A binder for this site on TPD1 protein homolog 1-like, from rosids, has to cover nonpolar groups while satisfying the polar ones among them. Mostly loop, the surface mixes aromatic rings and small alanines with exposed backbone and positively charged side chains.

Target sequence: MYHSFLLCFLSSIGSCTNRDISISQSRDSTSGIPQYIVQIVNTCVSGCPPSDIHLHCGWFASARIVNPRTFKRVSYDDCLVNGGKALKTSQAIRFTYSNSFMYPLVFKSAAFC

Starting minibinder, 68 residues: QEEGMSPEEQLRYFREIRANHEQILKILIAQYENSSDGEESEMLKEQIADLIFLINLASERIAEVEAQ

Predicted starting complex, target first:
């Protein structure tokens, strides 16, 4: 157990983790239905890039169409990023959605090789 | 269930979600009716169907709470 903990910690240094996926939102100042600009960035500097990235997104919906290859809700509280394709080092996904609610978008799962 | 809501809070929450999504649905339908681009029309149809699913889900959640 003690040595397993150290080995787990050391392998995290050599690979990407959920901490390397940065999610941010900002509200655009407009009249009418609010718009939110979302940016999702892979900041991992080593290891293979994460793929099949899913976020918790609750009841996500947008009055402004969002390209499903960029970001798509696939079921309740499950949104797929980049169509499941790997997000390369420093690659950013950016989109705008429109709703009276700002949806908390939080990491759910990904493949980290 | 660490973040449990009372039945009254749950009903208010789900009804607010449904009303908001019904408003979005009207906007997307209007966009679909005015769309002349085939790719845009297909994306709108898919998102409209998906939104109807969410509205039905919210209605199911409301009915479940009301039956308690």

Two binder helices meet the site, both touching target W59. Each step alters the working design, meaning the best so far, and only changes that improve it are kept. Nothing here is measured in a lab: the structures are predicted, and every effect is judged by computation. Residues belong to the binder unless identified as the target's.

## Step 1: R61Q

Once R61Q is introduced, the binder is predicted to hold the target far more weakly. R61, on helix 2, only grazes target W59 and Y76, yet the glutamine variant cannot be placed reliably. Arginine's long, positively charged side chain may suit those rings, though such light contact hardly explains so large a loss.

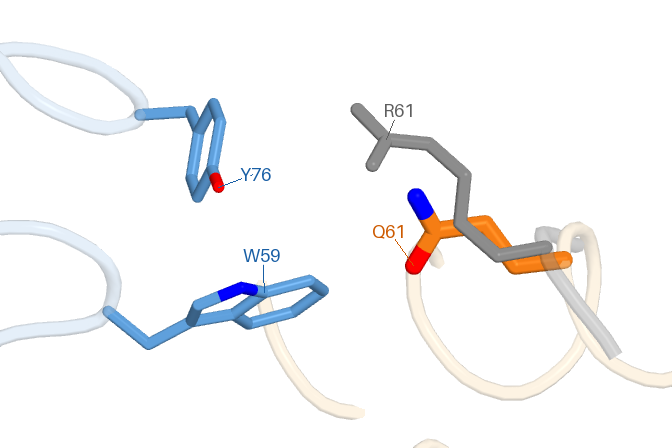
R61Q beside target W59 and Y76, with the old side chain gray, the new one orange and target residues blue. In every panel, a dashed line is a polar contact in that particular model; the discussion ignores those that don't recur across predictions.

## Step 2: N20M

Here's what N20M does to this binder: it sharply lowers predicted affinity. N20, on helix 1, hydrogen-bonds to target N99 and S100. Methionine has no amide to make those bonds, which may be why no dependable binding arrangement emerges.

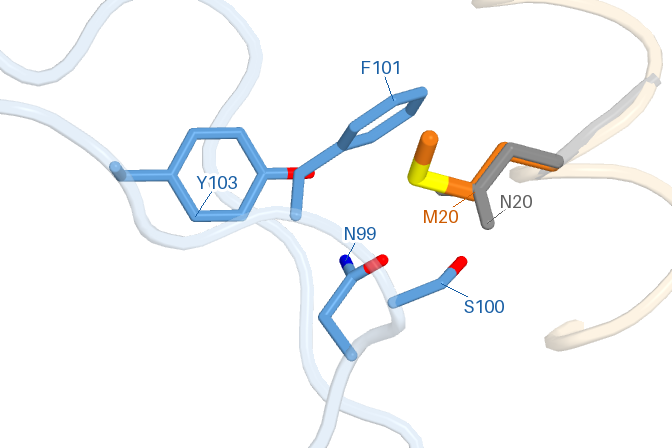
N20M laid onto the earlier design's pose, with target N99, S100, F101 and Y103.

## Step 3: E39K

Relative to the working design, E39K greatly reduces modelled binding. E39, on helix 2, forms a salt bridge with target R69, and with lysine the binder's position becomes uncertain. Reversing the charge presumably turns an attraction into a repulsion.

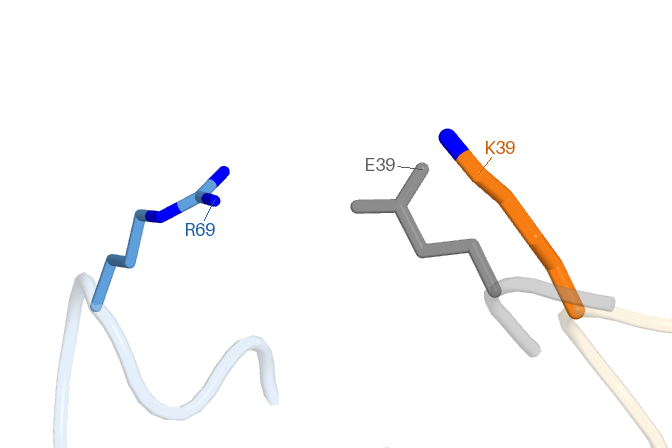
E39K with target R69.

## Step 4: I17M

The I17M variant is expected to show much weaker binding than the working design. I17, on helix 1, rests against target W59, whereas the variant has no trustworthy placement. Methionine is also hydrophobic, so isoleucine's stiffer, branched shape may be what counts.

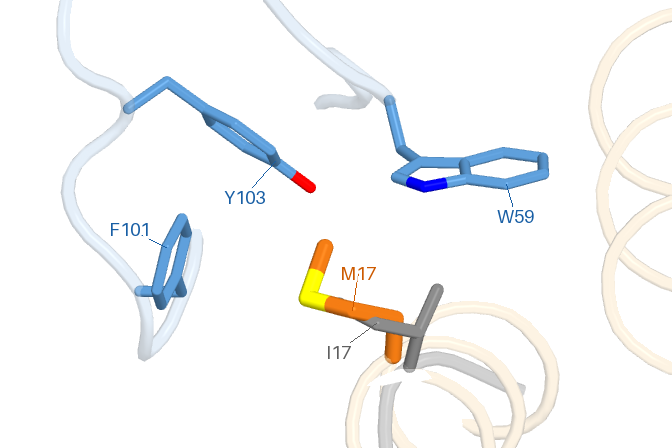
I17M near target W59, F101 and Y103.

## Step 5: I27F and Q31R

The mutant carrying I27F and Q31R should, by prediction, bind far less avidly than the working design. On helix 1, I27 touches target A63 and Q31 hydrogen-bonds to that alanine's backbone. The variant finds no clear fit. Larger side chains may crowd this loop, but neither change is tested alone.

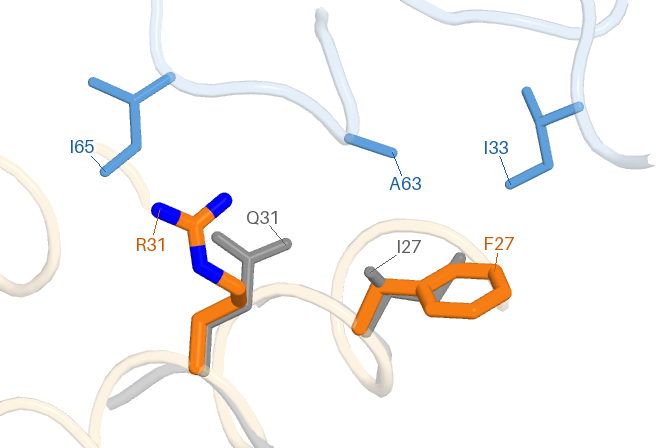
I27F and Q31R with target I33, A63 and I65.

## Step 6: L57V

With L57V in place, the design becomes a much weaker binder in the prediction. L57, on helix 2, lies against target W59 and Y76, and shortening it leaves the complex poorly defined. Valine may fail to reach both rings, and it is also less suited to a helix.

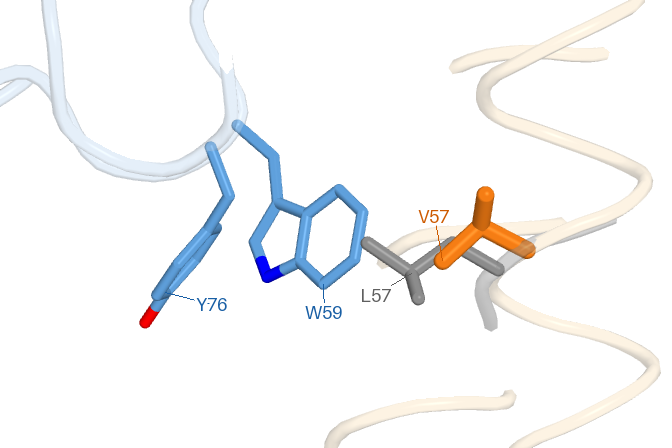
L57V beside target W59 and Y76.

## Step 7: L54F

The effect of L54F is a steep drop in computed affinity. L54, on helix 2, fits against target W59 and R73. No convincing complex is found with phenylalanine, whose rigid ring may be too bulky for that space.

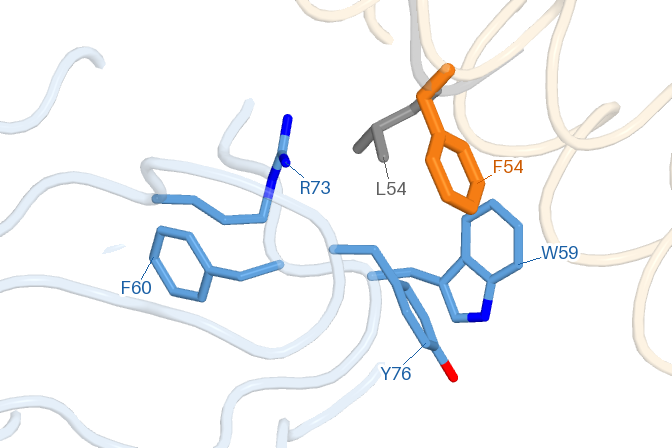
L54F laid onto the earlier design's pose, with target W59, F60, R73 and Y76.

## Step 8: N20D and L51G

What N20D and L51G together do to predicted binding is reduce it severely. N20 bonds to target N99 and S100, while L51 on helix 2 brushes target A61; the variant's contacts are too uncertain to read. Aspartate loses the amide's hydrogen-bond donor and glycine tends to loosen helices, so either could be responsible.

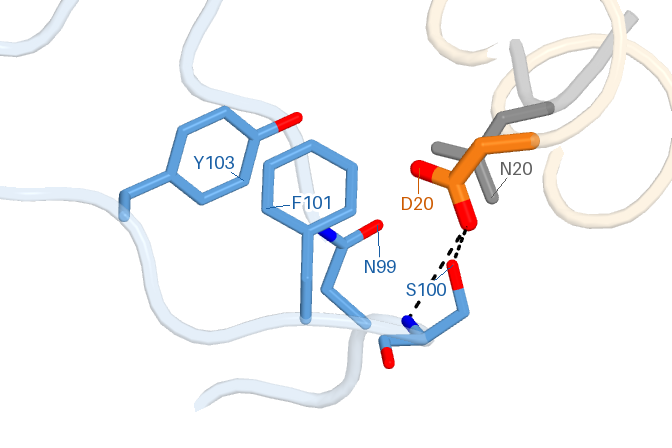
N20D with target N99, S100, F101 and Y103.

## Step 9: N20H and H21N

The variant with N20H and H21N is predicted to bind far more weakly than the working design. Next to N20 on helix 1, H21 hydrogen-bonds to the backbone of target W59 and presses against target W59 and A61. The variant has no reliable orientation. Losing the H21 ring is a plausible cause, though it is not isolated here.

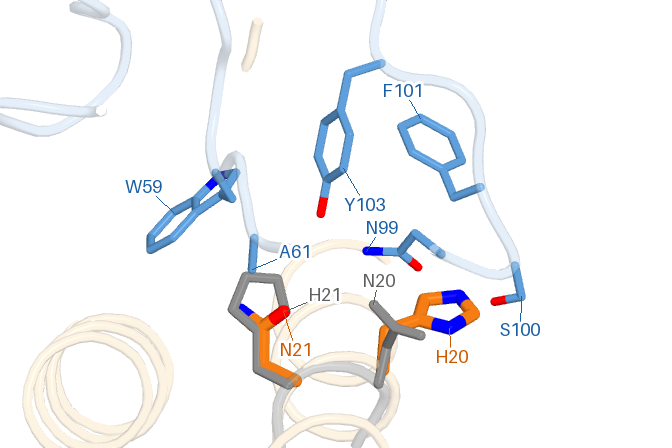
N20H and H21N among target W59, A61, N99, S100 and F101.

## Step 10: E9Q

The E9Q mutant is expected to bind more avidly than the working design. Neither glutamate nor glutamine at this helix 1 position keeps a contact with the target. A negative charge is removed, but the contacts do not explain the gain. E9Q joins the working design.

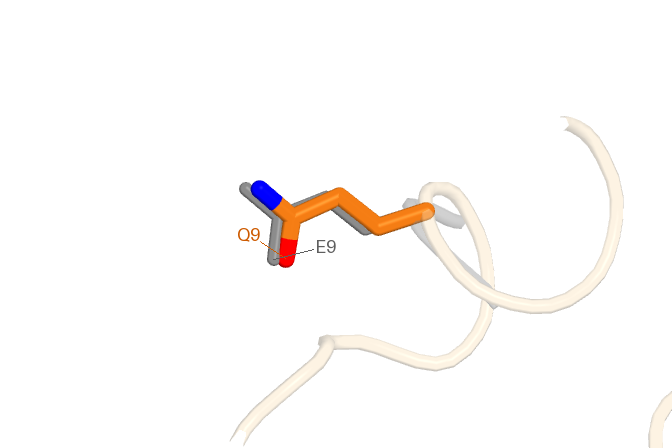
E9Q, with no target residue close enough to draw.

## Step 11: I27T and Q31R

Once I27T and Q31R are introduced, modelled binding becomes far weaker. I27 and Q31 both engage target A63, and their replacement leaves no credible bound arrangement. Sharing Q31R with step 5 makes arginine a suspect, but both variants also give up the isoleucine.

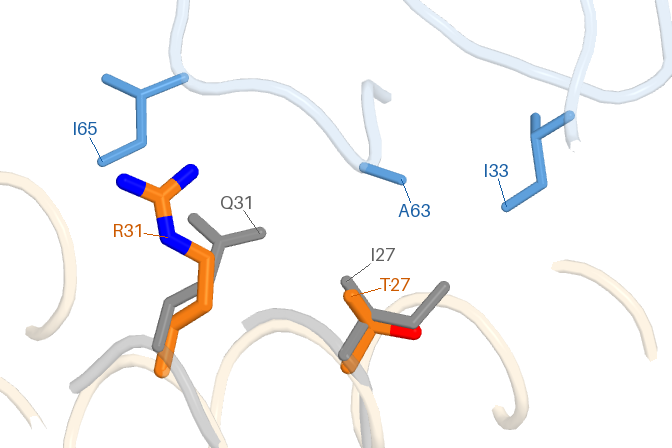
I27T and Q31R with target I33, A63 and I65.

## Step 12: S36T

Here's what S36T does: it raises predicted affinity greatly. This loop position has no lasting target contact before or after. Elsewhere, M43 gains contact with target N67 and F53 with target Y76, while D50 trades its salt bridge to target R73 for packing. Threonine may shape the loop so that helix 2 seats better. The working design now carries E9Q and S36T.

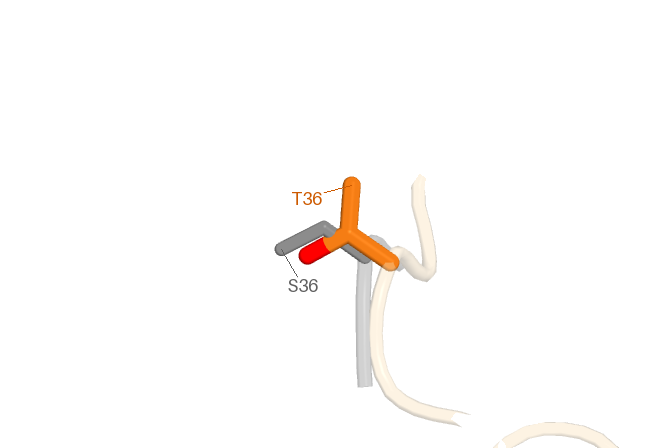
S36T, with no target residue within drawing distance.

## Step 13: I27F and A58P

Compared with the working design, I27F with A58P cuts computed binding heavily. I27 meets target A63 and A58 meets target W59, but the variant cannot be positioned with confidence. Proline probably distorts helix 2, and phenylalanine may crowd the target loop; their shares are unknown.

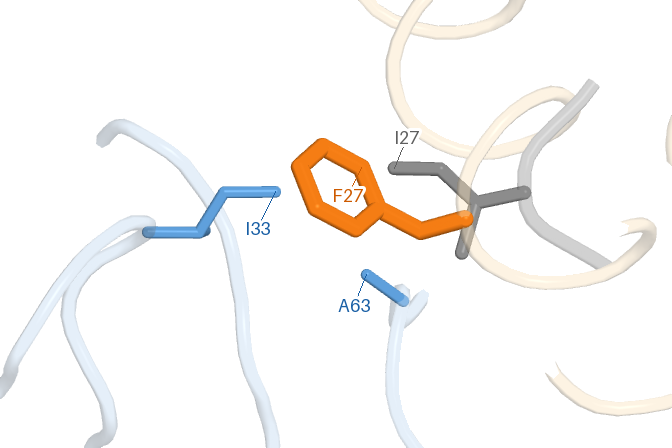
I27F near target I33 and A63.

## Step 14: E39K

Made on the current working design, the E39K variant is expected to show much weaker binding. Lysine loses the salt bridge to target R69 and finds no steady partner. D50 also stops packing against target R73, and F53 against target Y76, suggesting that the charge pair helps position the rest of helix 2.

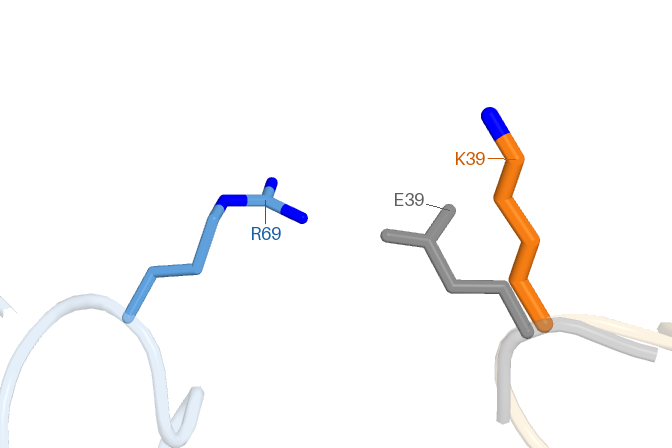
E39K beside target R69.

## Step 15: I27V and L54E

The mutant with I27V and L54E is predicted to bind far less avidly. V27 still touches target A63, and I24 gains target S62. E54 keeps contact with target W59 and R73, even forming a salt bridge to the arginine. However, D50 loses its packing on target R73, and F53 and L57 both lose target Y76. The new bridge may not repay placing a charge amid nonpolar packing, although I27V could contribute too.

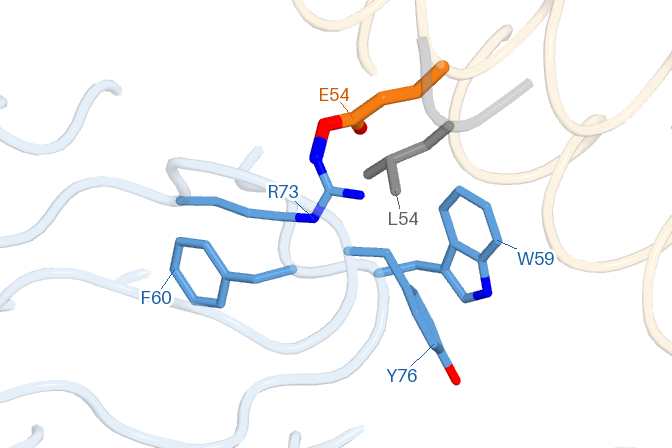
L54E with target W59, F60, R73 and Y76.

## Step 16: F53H

With F53H, the design becomes a weaker binder in the model. F53, on helix 2, leans on target Y76, whereas histidine makes no consistent contact. H21 loses target A61, and D50 returns from packing to a salt bridge with target R73. The smaller, more polar ring seems a poorer partner for the tyrosine.

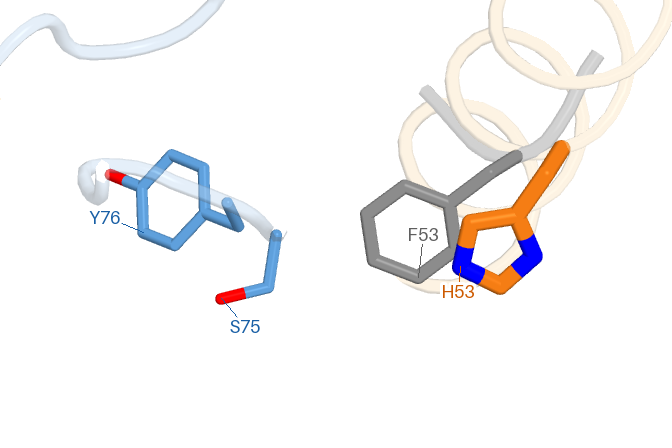
F53H near target S75 and Y76.

## Step 17: L57P

What L57P does to this binder is lower its computed affinity drastically. Proline keeps neither of leucine's contacts with target W59 and Y76. H21, D50 and F53 also lose their packing on target A61, R73 and Y76, respectively. Lacking a backbone NH, proline likely disrupts the helix as well as uncovering the rings.

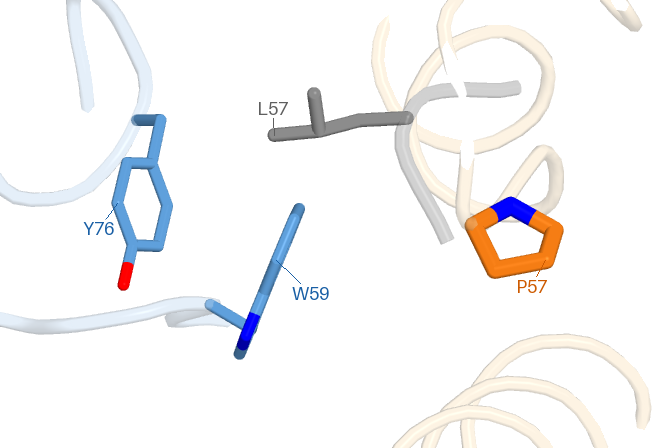
L57P with target W59 and Y76.

## Step 18: L28K and R61M

Relative to the working design, L28K with R61M strongly reduces predicted binding. On helix 1, K28 keeps leucine's contact with target A63 and adds hydrogen bonds to the backbone of target S62 and A63. M61 loses arginine's light touch on target W59 and Y76.

E40 gains target I65 and D50 regains its bridge to target R73, but H21 loses target A61, M43 loses target N67, and the salt bridge from E46 to target K72 breaks. Burying lysine may be costly, and step 1 suggests that removing R61 matters, but the two effects cannot be separated.

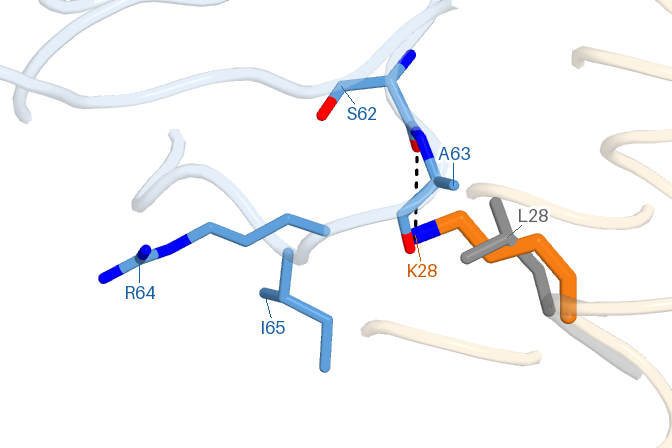
L28K beside target S62, A63, R64 and I65.

## Step 19: F14Y and N20H

The variant with F14Y and N20H is expected to show stronger binding than the working design. On helix 1, Y14 lies against target W59 as phenylalanine does. H20 keeps the hydrogen bond to target N99 and the contact that N20 by now makes with target F101, but drops the bond to target S100. E40 gains target I65, E46 gains target P68, and Q47 adds a hydrogen bond to the backbone of target S62.

Neither change can be credited alone. Histidine's acceptance here points toward H21N as the problem in step 9, though the surrounding sequence differs. Both changes are kept.

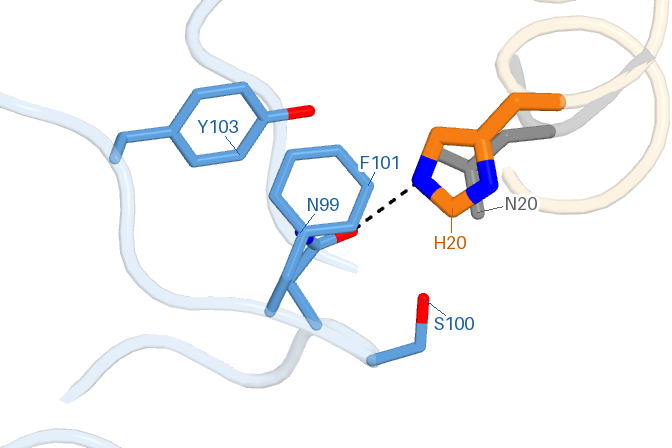
N20H with target N99, S100, F101 and Y103.

## The resulting design

The best design carries E9Q, F14Y, N20H and S36T. It is predicted to bind far better than the start, with a confidently modelled interface.

Final sequence: QEEGMSPEQQLRYYREIRAHHEQILKILIAQYENSTDGEESEMLKEQIADLIFLINLASERIAEVEAQ

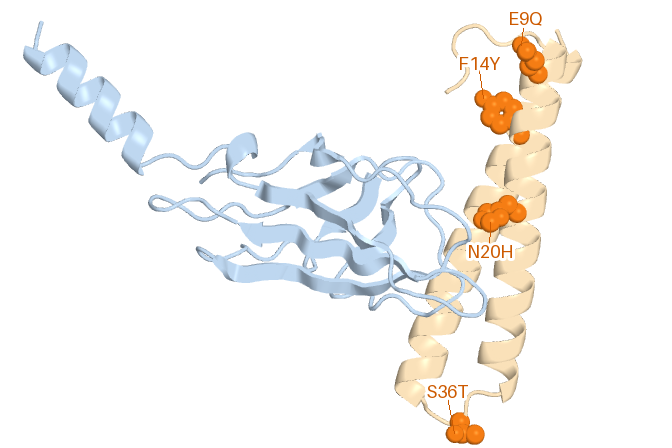
The whole final complex, target pale blue and binder pale orange, with side chains that differ from the start as orange spheres.

## What this target wants

The predictions favor closely fitted cover for target W59 and Y76: an aromatic at 14, isoleucine at 17, phenylalanine at 53, leucines at 54 and 57, alanine at 58 and arginine at 61. Aliphatic I24, I27 and L28 surround target A63, while M43 and L44 cover target I65.

Among polar contacts, they favor a hydrogen-bonding side chain at 20 for target N99, with H21, Q31 and Q47 engaging exposed loop backbone. Position 39 should stay acidic for target R69, and E46 similarly pairs with target K72. Away from the interface, glutamine at 9 and especially threonine at 36 help.

The predictions disfavor reversing the charge at 39, putting methionine at 20, and reshaping the side chains at 17, 54 or 57, even conservatively. Proline in helix 2 is best avoided, as, on evidence from paired changes only, are new charges at 28, 31 and 54. An extra salt bridge or hydrogen bond is no assurance of better predicted binding when packing is lost elsewhere.